# Shaping a nanobody interface against Arabidopsis SKIP19

The starting design was a 119-residue nanobody (VHH) with no reliable predicted placement on its target, the Arabidopsis thaliana F-box protein SKIP19.

Target sequence: MASSSSPPAAMEVGESTNWTELPPELTSAILHRLGAIEILENAQKVCRSWRRVCKDPSMWRKIDMHNLGDLDDMDYNLEIMCRHAVDRSQGGLVDIGIWYFGTVDLLNYIAHRSSNLRSLRLIRCSQITDDGFVEAVVKLPLEELELSYCSFSVESLRVVGQCCLNMKTLKLNKHPQKENDDDALAIAETMPKLRHLQLCGNGLSDTGLNAILDNCSNLEHLDLRRCFNVNLVGDLQKRCFESVKVVRHPNDSIHDIDIGSSEDEDPYDFSDIDLMSGDDDFEGYYDFSGASDFSDYDQFDF

Starting nanobody: QVQLQESGGGLVQAGGSLRLSCAASGFTFSSYAMGWYRQAPGKEREFVATISSGGSTYYADSVKGRFTISRDNAKNTVYLQMNSLKPEDTAVYYCAADWGSYGEDYDYWGQGTQVTVSS

Backbone model:
């Protein structure tokens, strides 16, 4: 507190840097690239101009709580920090991503305060029960959902599909699974409006894939990486490429998918360096900004 | 929603003492920095004292040695003990709370309590 409560002489004077004199619009553009942790712990402490931008509710329409899951030297609780970020959105939150620390209580906090939430991403959140997840999510007008390396049942997925009638993007990523079509059938039954589907590591077979193709006629992007029970050849391959604009194959590279540091012996271990190099495939599939595009919100501001 | 309610203000003679209280409700008192600010008529709001979530305290030069900030996390309350009061201390006193704040921009503010020090 001492150094952060005595800001004026050291941090306020911008004589040696152009960053503190940027127009607010350029400052905002730079800060939008940062996650919530970086904003709250560092960026808002740089100068008064940056602090003012970081407190603007428009900065909090999208909250990214990405973390490494092993930041042992932090003096703060990520769940409490997330609740604070949600408060700053003042009800305008449309997109939130949570890694590791998600709980039912946190989901309820978000759901009660964010009636216009369109995109929810949960990555490696093992503490959320099926019932808690379903109850929180069915109240939300979700169009995009990511569940990566989470342990939710197919019944929870089916209920979400039945209640979130405008689901357009689903990412359901798992470590490679034994043959099982349950997820694919639930998706086919309940999510006919899907445009983007990522099923990395899913156990679906050709049967499950055909069910998806039969029922998800608006599908534009289909990602089957690590779906080793699909044999994408012959008639099925032809059907996929005639029905879907972009298809990723079971053996395609997954360097752009976050598989987490706690999975050291994953037999499909991929370099995180490629993710940082801006792989073109990665930008096309993984970036939710395509589905909850930042430019769409700019149009609403006009 | 965080709510901050100040109490303990009033009229006091110069050289006297007052103790202000700020009851917090909503979420997570113990993880927030708490502060006291004041605003005299026609003047800008000014910093008085802050106490971190860990208990570290800082004071404006004008009140150092006379005012003491403290917190009771079990009661979700921050206090400002004001001793040796001067007419210059007359102001509306505001309680504030924020995550990681070190400056004058707190996210949550109380409605204020009037302190009047007569000469």
């Amino acid at each position: 507190m001492a150094s952060s409560s005595s800001p004026p002489a050291a941090m306020e004077v911008g004589e040696s840097t152009n960053w503190t004199e940027l127009p607010p619009e350029l400052t905002s553009a730079i800060l939008h690239r940062l996650g919530a942790i970086e904003i709250l712990e560092n960026a808002q402490k740089v100068c008064r101009s940056w602090r003012r931008v970081c407190k603007d509710p428009s900065m909090w329409r999208k909250i990214d709580m990405h973390n490494l899951g092993d930041l042992d030297d932090m003096d703060y609780n990520l769940e409490i920090m997330c609740r604070h970020a949600v408060d700053r959105s003042q009800g305008g939150l449309v997109d939130i991503g949570i890694w590791y620390f998600g709980t039912v209580d946190l989901l309820n906090y978000i759901a009660h305060r964010s009636s216009n939430l369109r995109s929810l991403r949960l990555i490696r959140c093992s503490q959320i029960t099926d019932d808690g997840f379903v109850e929180a999510v069915v109240k939300l007008p979700l169009e995009e959902l990511e569940l990566s390396y989470c342990s939710f049942s197919v019944e929870s997925l089916r209920v979400v599909g039945q209640c979130c009638l405008n689901m357009k993007t689903l990412k359901l990523n798992k470590h490679p699974q034994k043959e099982n079509d349950d997820d694919a059938l639930a998706i086919a039954e309940t999510m006919p409006k899907l445009r983007h589907l990522q099923l990395c590591g899913n156990g679906l077979s050709d049967t499950g894939l055909n069910a998806i193709l039969d029922n998800c006629s608006n599908l534009e992007h289909l990602d089957l990486r690590r779906c080793f029970n699909v044999n994408l050849v012959g008639d099925l391959q032809k059907r996929c490429f005639e029905s879907v604009k972009v298809v990723r194959h079971p053996n395609d590279s997954i360097h752009d998918i976050d598989i987490g540091s706690s999975e050291d012996e994953d037999p499909y271990d991929f370099s995180d360096i490629d993710l940082m190099s801006g792989d073109d495939d990665f930008e096309g599939y993984y970036d939710f900004s395509g589905a909850s595009d930042f430019s769409d919100y700019d149009q609403f501001d006009f | 929603q965080v709510q901050l309610q100040e109490s303990g203000g009033g009229l006091v003679q110069a050289g006297g003492s007052l103790r202000l209280s700020c009851a917090a409700s909503g979420f997570t008192f113990s993880s927030y920095a708490m502060g006291w600010y004041r605003q005299a008529p026609g003047k800008e709001r000014e910093f008085v004292a802050t106490i971190s979530s860990g208990g570290s305290t800082y004071y404006a030069d004008s009140v150092k040695g006379r005012f003491t900030i403290s917190r009771d996390n079990a009661k979700n309350t921050v206090y400002l003990q004001m001793n040796s009061l001067k007419p210059e201390d007359t102001a509306v006193y505001y309680c504030a709370a924020d995550w990681g704040s070190y400056g004058e921009d707190y996210d949550y503010w109380g409605q204020g309590t009037q302190v009047t020090v007569s000469s």

Nothing was measured in a lab: structures were predicted, and each effect was judged from the computed interface. Numbering runs sequentially along each chain, not by an antibody scheme, and all mutations are in the binder.

## 1. S31T, Y102E and G103Y

S31T in CDR1 with Y102E and G103Y in CDR3 left predicted binding just as poor. Adding an acid and moving the tyrosine along the loop gave no dependable interface to interpret, so the starting design remained the current lead.

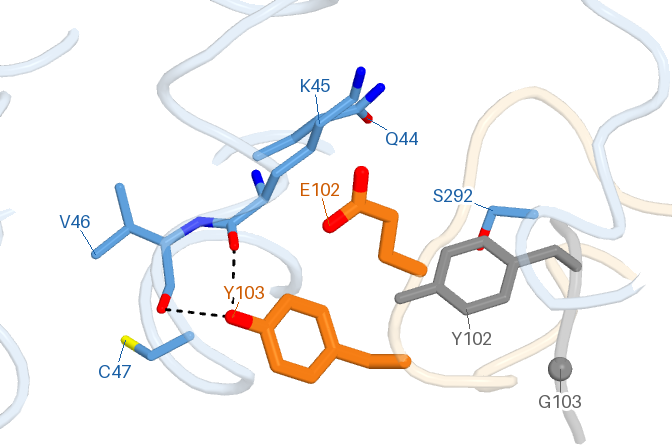
Y102E and G103Y near target Q44, K45, V46 and C47, with the old binder overlaid on the new pose, old side chains gray, new ones orange and target residues blue. The close-ups each come from a single predicted structure, whose polar contacts are dashed; some don't hold up in repeat predictions, and the text doesn't count them.

## 2. F27L, G100E and E104D

F27L in CDR1 with G100E and E104D in CDR3 made no difference to predicted binding. With a smaller hydrophobe, an extra acid and a shortened acid, the nanobody still had no settled position, and the mutations were dropped.

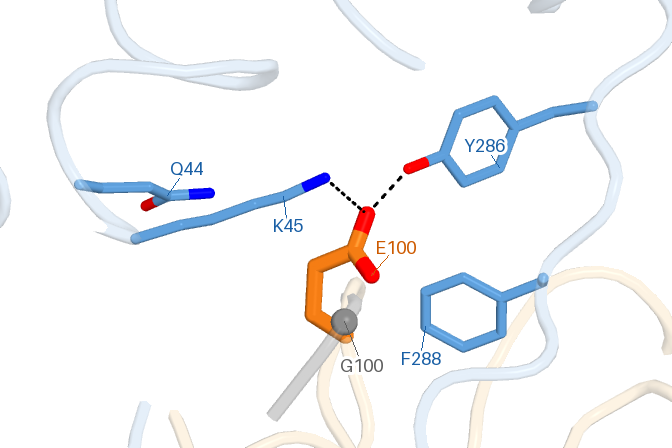
G100E near target Q44, K45, Y286 and F288, with the old binder overlaid on the new pose.

## 3. T28E, S30D, S31Y, Y102E and G103Y

Combining T28E, S30D, S31Y, Y102E and G103Y gave a far better predicted binder, which became the current lead. A defined interface appeared on a mostly helical surface. In CDR1, E28 lay against target I80, and Y31 against N77 and I80. In CDR3, Y103 nestled among target K45, C47, R48 and R51, where long basic side chains offer a ring plenty of surface. Binder D30 and E102 made no lasting contact.

Both CDR3 mutations had appeared in trial 1, so something in the CDR1 set was apparently needed.

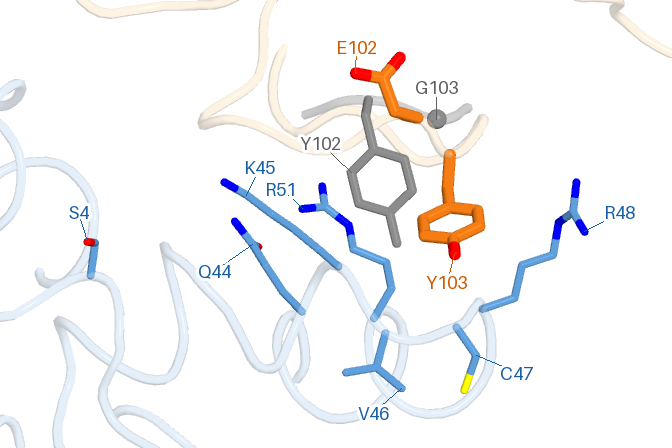
Y102E and G103Y beside target K45, C47, R48 and R51.

## 4. F27Y and E28D

The CDR1 pair F27Y and E28D was predicted to be damaging and was discarded. Y27 reached target R83, whereas phenylalanine had lacked a partner, but the shorter D28 only grazed target I80. The nanobody shifted, gaining contacts with target Y76 and H84 while losing the salt bridge from binder D107 to target R51. The losses may have outweighed the gains.

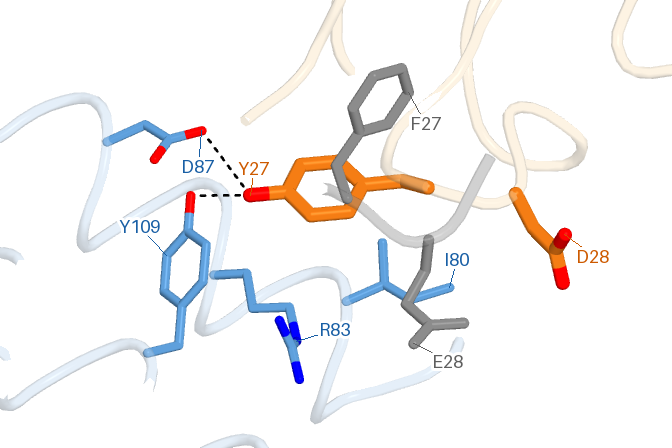
F27Y and E28D with target I80, R83, D87 and Y109.

## 5. F27R, G100D and E102S

With F27R, G100D and E102S, the design was expected to be a much stronger binder and became the current lead. R27 laid its stem along target I80 and R83, formed a salt bridge with D87 and hydrogen-bonded to Y109. Binder D100 rested on target K45, which glycine had only brushed, and S102 touched it lightly.

Packing also grew at target Y76 and R88, although binder E28 loosened from I80 and D107 lost its bridge to target R51. Arginine's mix of reach and charge looked important, but it was not tested alone here.

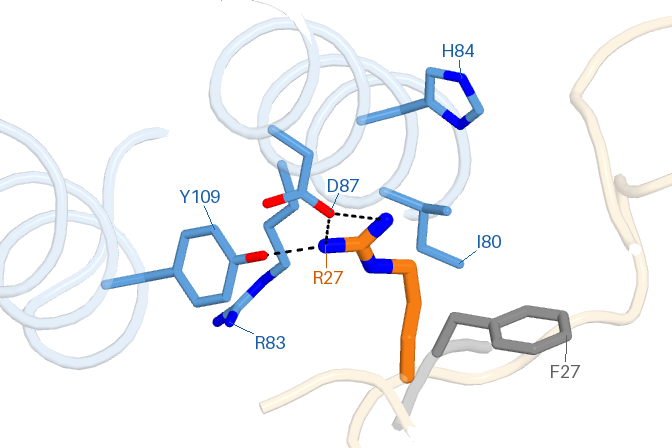
F27R among target I80, R83, H84, D87 and Y109.

## 6. S53R, Y58N and S101A

S53R and Y58N in CDR2 with S101A in CDR3 produced a poorer predicted binder and were set aside. R53 gained a salt bridge to target E41, while positions 58 and 101 had no regular partner before or after. The cost may have arisen at binder R27, which traded target D87 and Y109 for E79 and sat near the like charge of R83.

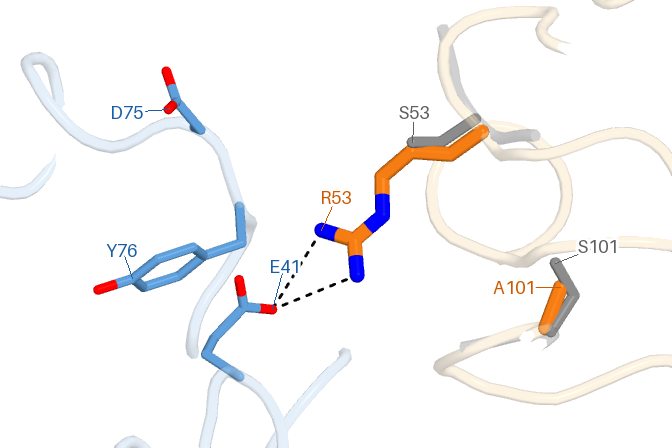
S53R and S101A with target E41, D75 and Y76.

## 7. Y31W, Y103A and D107W

Y31W, Y103A and D107W were predicted to be severely damaging, and the current lead stood. The nanobody could no longer be placed reliably. Y31 had covered target Y76, N77 and I80, Y103 had occupied the patch around target C47, and D107 had bridged target K55 and R88. Enlarging one ring, removing another or losing the charge could each have contributed.

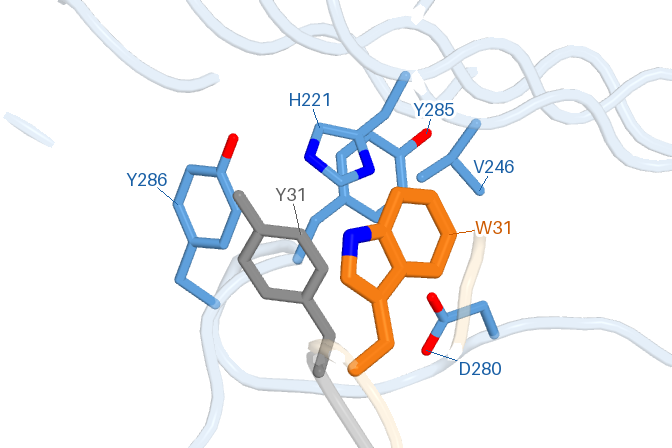
Y31W with target H221, V246, D280, Y285 and Y286, the old binder overlaid on the new pose.

## 8. S53R, Y58N and S101L

The variant carrying S53R, Y58N and S101L was expected to be a much weaker binder and was not kept. R53 again paired with target E41 but also approached the positive K45. N58 skimmed target F302, L101 found no partner, and binder R27 lost its hold on target R83, D87 and Y109. Only position 101 differed from trial 6, suggesting that leucine's bulk suited this loop less well than alanine.

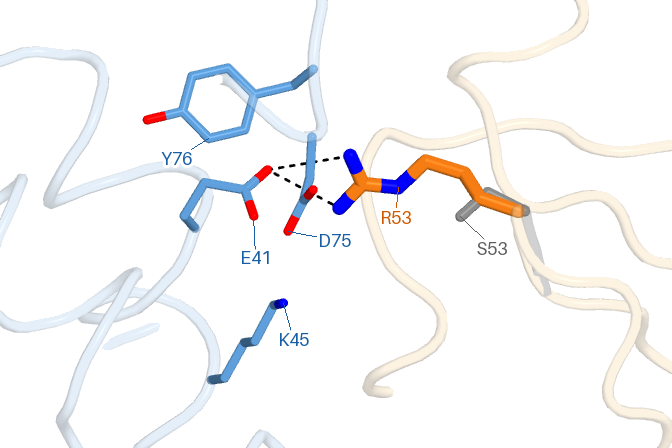
S53R near target E41, K45, D75 and Y76, with the old binder overlaid on the new pose.

## 9. S53R, Y58N and E104D

S53R, Y58N and E104D were predicted to be advantageous and were carried forward. R53 made its salt bridge to target E41, this time with no losses elsewhere, while N58 and D104 did not engage the target. Against trials 6 and 8, this suggested that replacing S101 had been the liability, although E104D may also have helped.

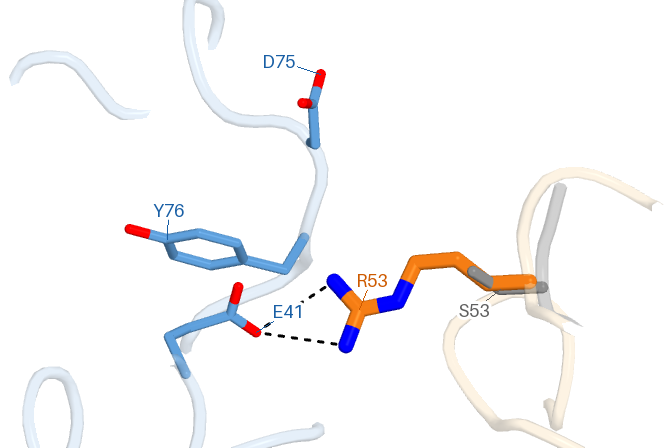
S53R beside target E41, D75 and Y76.

## 10. G26E, E28T and D104E

Introducing G26E, E28T and D104E gave a poorer predicted binder, leaving the current lead in place. T28 sat more closely on target I80, the longer E104 reached target R48 for a salt bridge, and E26 had no partner. However, binder R27 swapped target D87 for E79 and lost its packing on I80 and R83, which plausibly outweighed those gains.

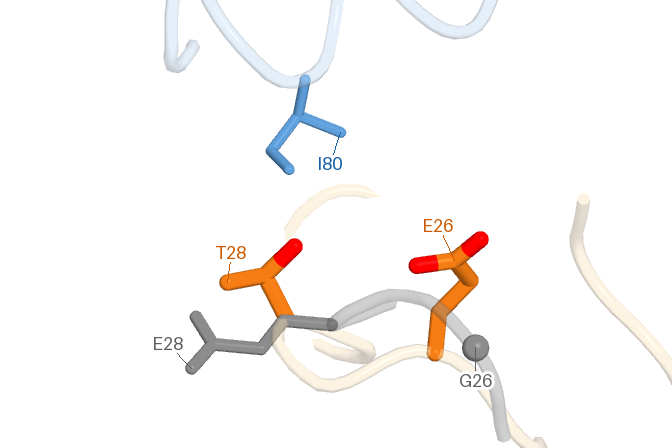
E28T and G26E with target I80.

## 11. S102P and D104Y

S102P and D104Y in CDR3 yielded a better predicted binder and a new current lead. Proline pressed against target K45, which serine had only grazed, while Y104 made no consistent contact. Binder D98 gained a salt bridge to target K55, and S101 a hydrogen bond to target R51, though R27 and D100 gave up some packing. Proline may have stiffened the loop in a useful shape, but the two mutations were not separated.

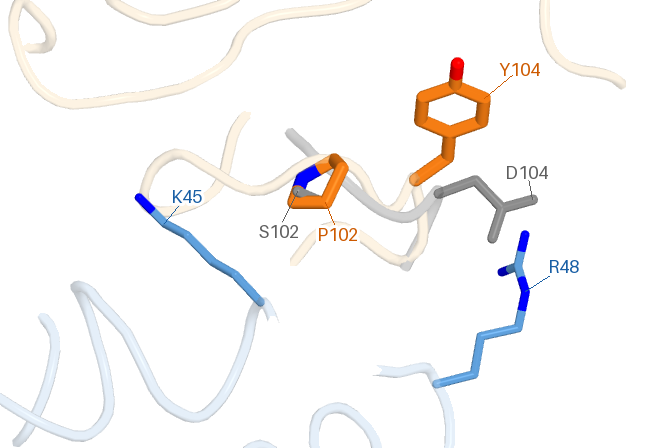
D104Y and S102P near target K45 and R48.

## 12. R27L, Y31W, Y103Q and D105R

Together, R27L, Y31W, Y103Q and D105R were predicted to be highly damaging and were rejected. L27 and Q103 lost their predecessors' contacts, whereas W31 kept most of the tyrosine's. D105 had formed a salt bridge with target R51, and arginine instead put positive charge beside target R52. The pose moved, and binder R53 parted from target E41. Lost anchors and repulsion were both plausible causes.

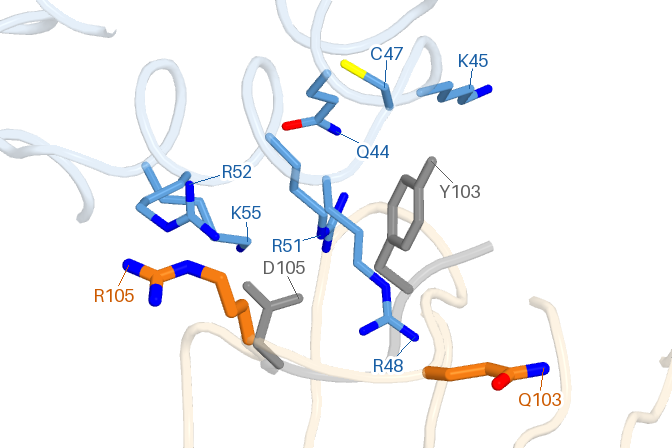
D105R and Y103Q with target K45, C47, R48, R51, R52 and K55.

## 13. R27W, D98Y, D100Y and P102W

R27W, D98Y, D100Y and P102W made a far poorer predicted binder, and none was retained. No trustworthy pose remained. Aromatics had replaced the R27 link to target D87, the D98 salt bridges to target R51, K55 and R88, and two small residues beside target K45. The rings probably could neither replace that charge pairing nor fit the same space.

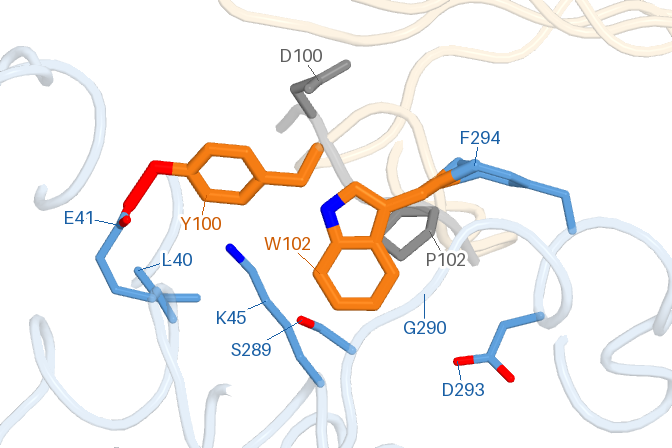
P102W and D100Y near target L40, E41, K45 and F294, with the old binder overlaid on the new pose.

## 14. G26E, D30S, S101T and Y106F

G26E, D30S, S101T and Y106F were predicted to be slightly advantageous and entered the current lead. T101 kept serine's hydrogen bond to target R51 and added packing there, as its extra methyl might allow. F106 only skimmed target R51 and K55, and positions 26 and 30 stayed unengaged. Binder D100 gained a salt bridge to target K45, Y103 bonded to that lysine's backbone, and R27 returned to target I80.

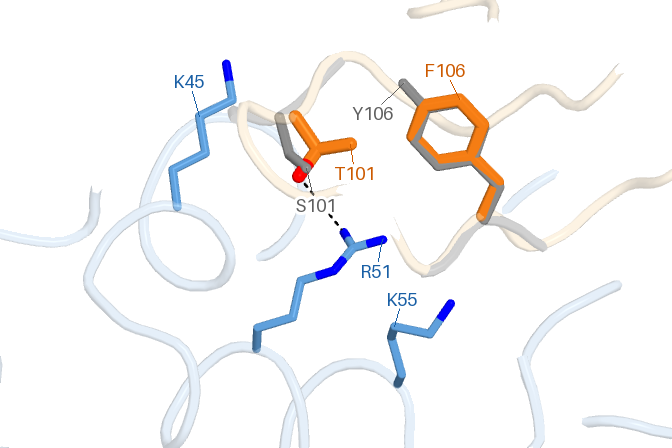
S101T and Y106F near target K45, R51 and K55, with the old binder overlaid on the new pose.

## 15. S30D, A97R and Y104E

After S30D, A97R and Y104E, the design was expected to be a weaker binder and was dropped. Unlike alanine, R97 reached target H84 and D87. E104 paired with target R48, and D30 had no partner. Meanwhile binder R27 lost target D87 and Y109, and Y32 lost its hydrogen bond to target H84. The new arginine seemingly competed for sites that were already satisfied.

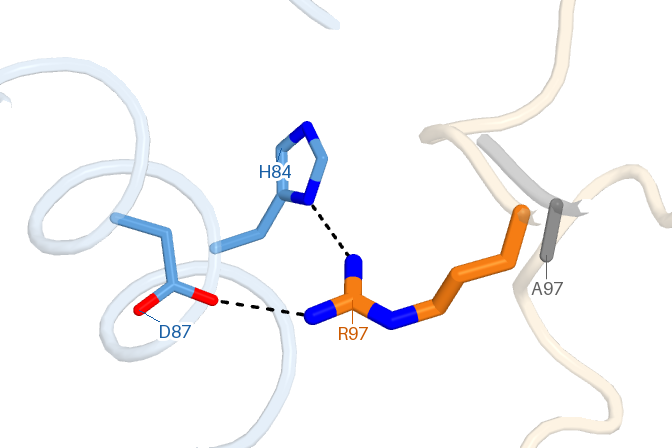
A97R beside target H84 and D87.

## 16. R27S

R27S alone was predicted to be damaging, so arginine stayed. Serine only brushed target I80 and made none of the contacts with R83, D87 or Y109. Binder E28 moved onto target I80, while Y31 slipped off target D75. This single mutation gave the most direct evidence for the value of R27.

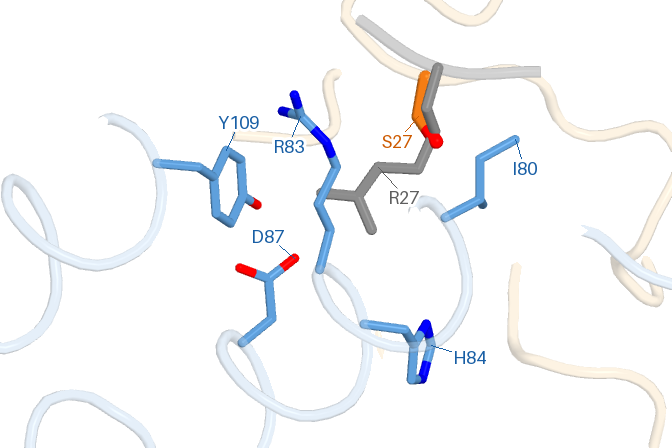
R27S with target I80, R83, H84, D87 and Y109.

## What SKIP19 wants from a binder

The best design came from trial 14 and was a far better predicted binder than the start, with a confidently modelled interface.

Final sequence: QVQLQESGGGLVQAGGSLRLSCAASEREFSYYAMGWYRQAPGKEREFVATISRGGSTNYADSVKGRFTISRDNAKNTVYLQMNSLKPEDTAVYYCAADWDTPYYDFDYWGQGTQVTVSS

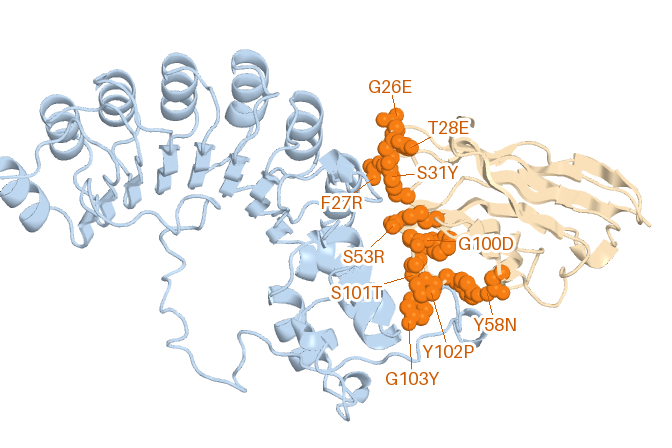
The final complex, with the target pale blue, the binder pale orange and side chains that differ from the start as orange spheres.

The predictions favor an acidic CDR3, with D98, D100, D105 and D107 facing the target's basic K45, R51, K55 and R88. They also favor binder arginines at 27 and 53, opposite target D87 and E41.

Binder aromatics supply much of the packing: Y31 and W99 around target Y76 and I80, Y32 and Y108 at target H84, and Y103 beside target C47. A small hydroxyl side chain appears to suit binder position 101, and proline fits at 102. Most of these preferences rest on grouped mutations or on contacts alone, since Y32, W99 and Y108 were never varied.

The predictions argue against replacing the contacting CDR3 acids with aromatic or basic residues, removing the ring at 103, or pulling binder R27 away from target D87. New salt bridges elsewhere repeatedly failed to rescue designs that lost that pairing.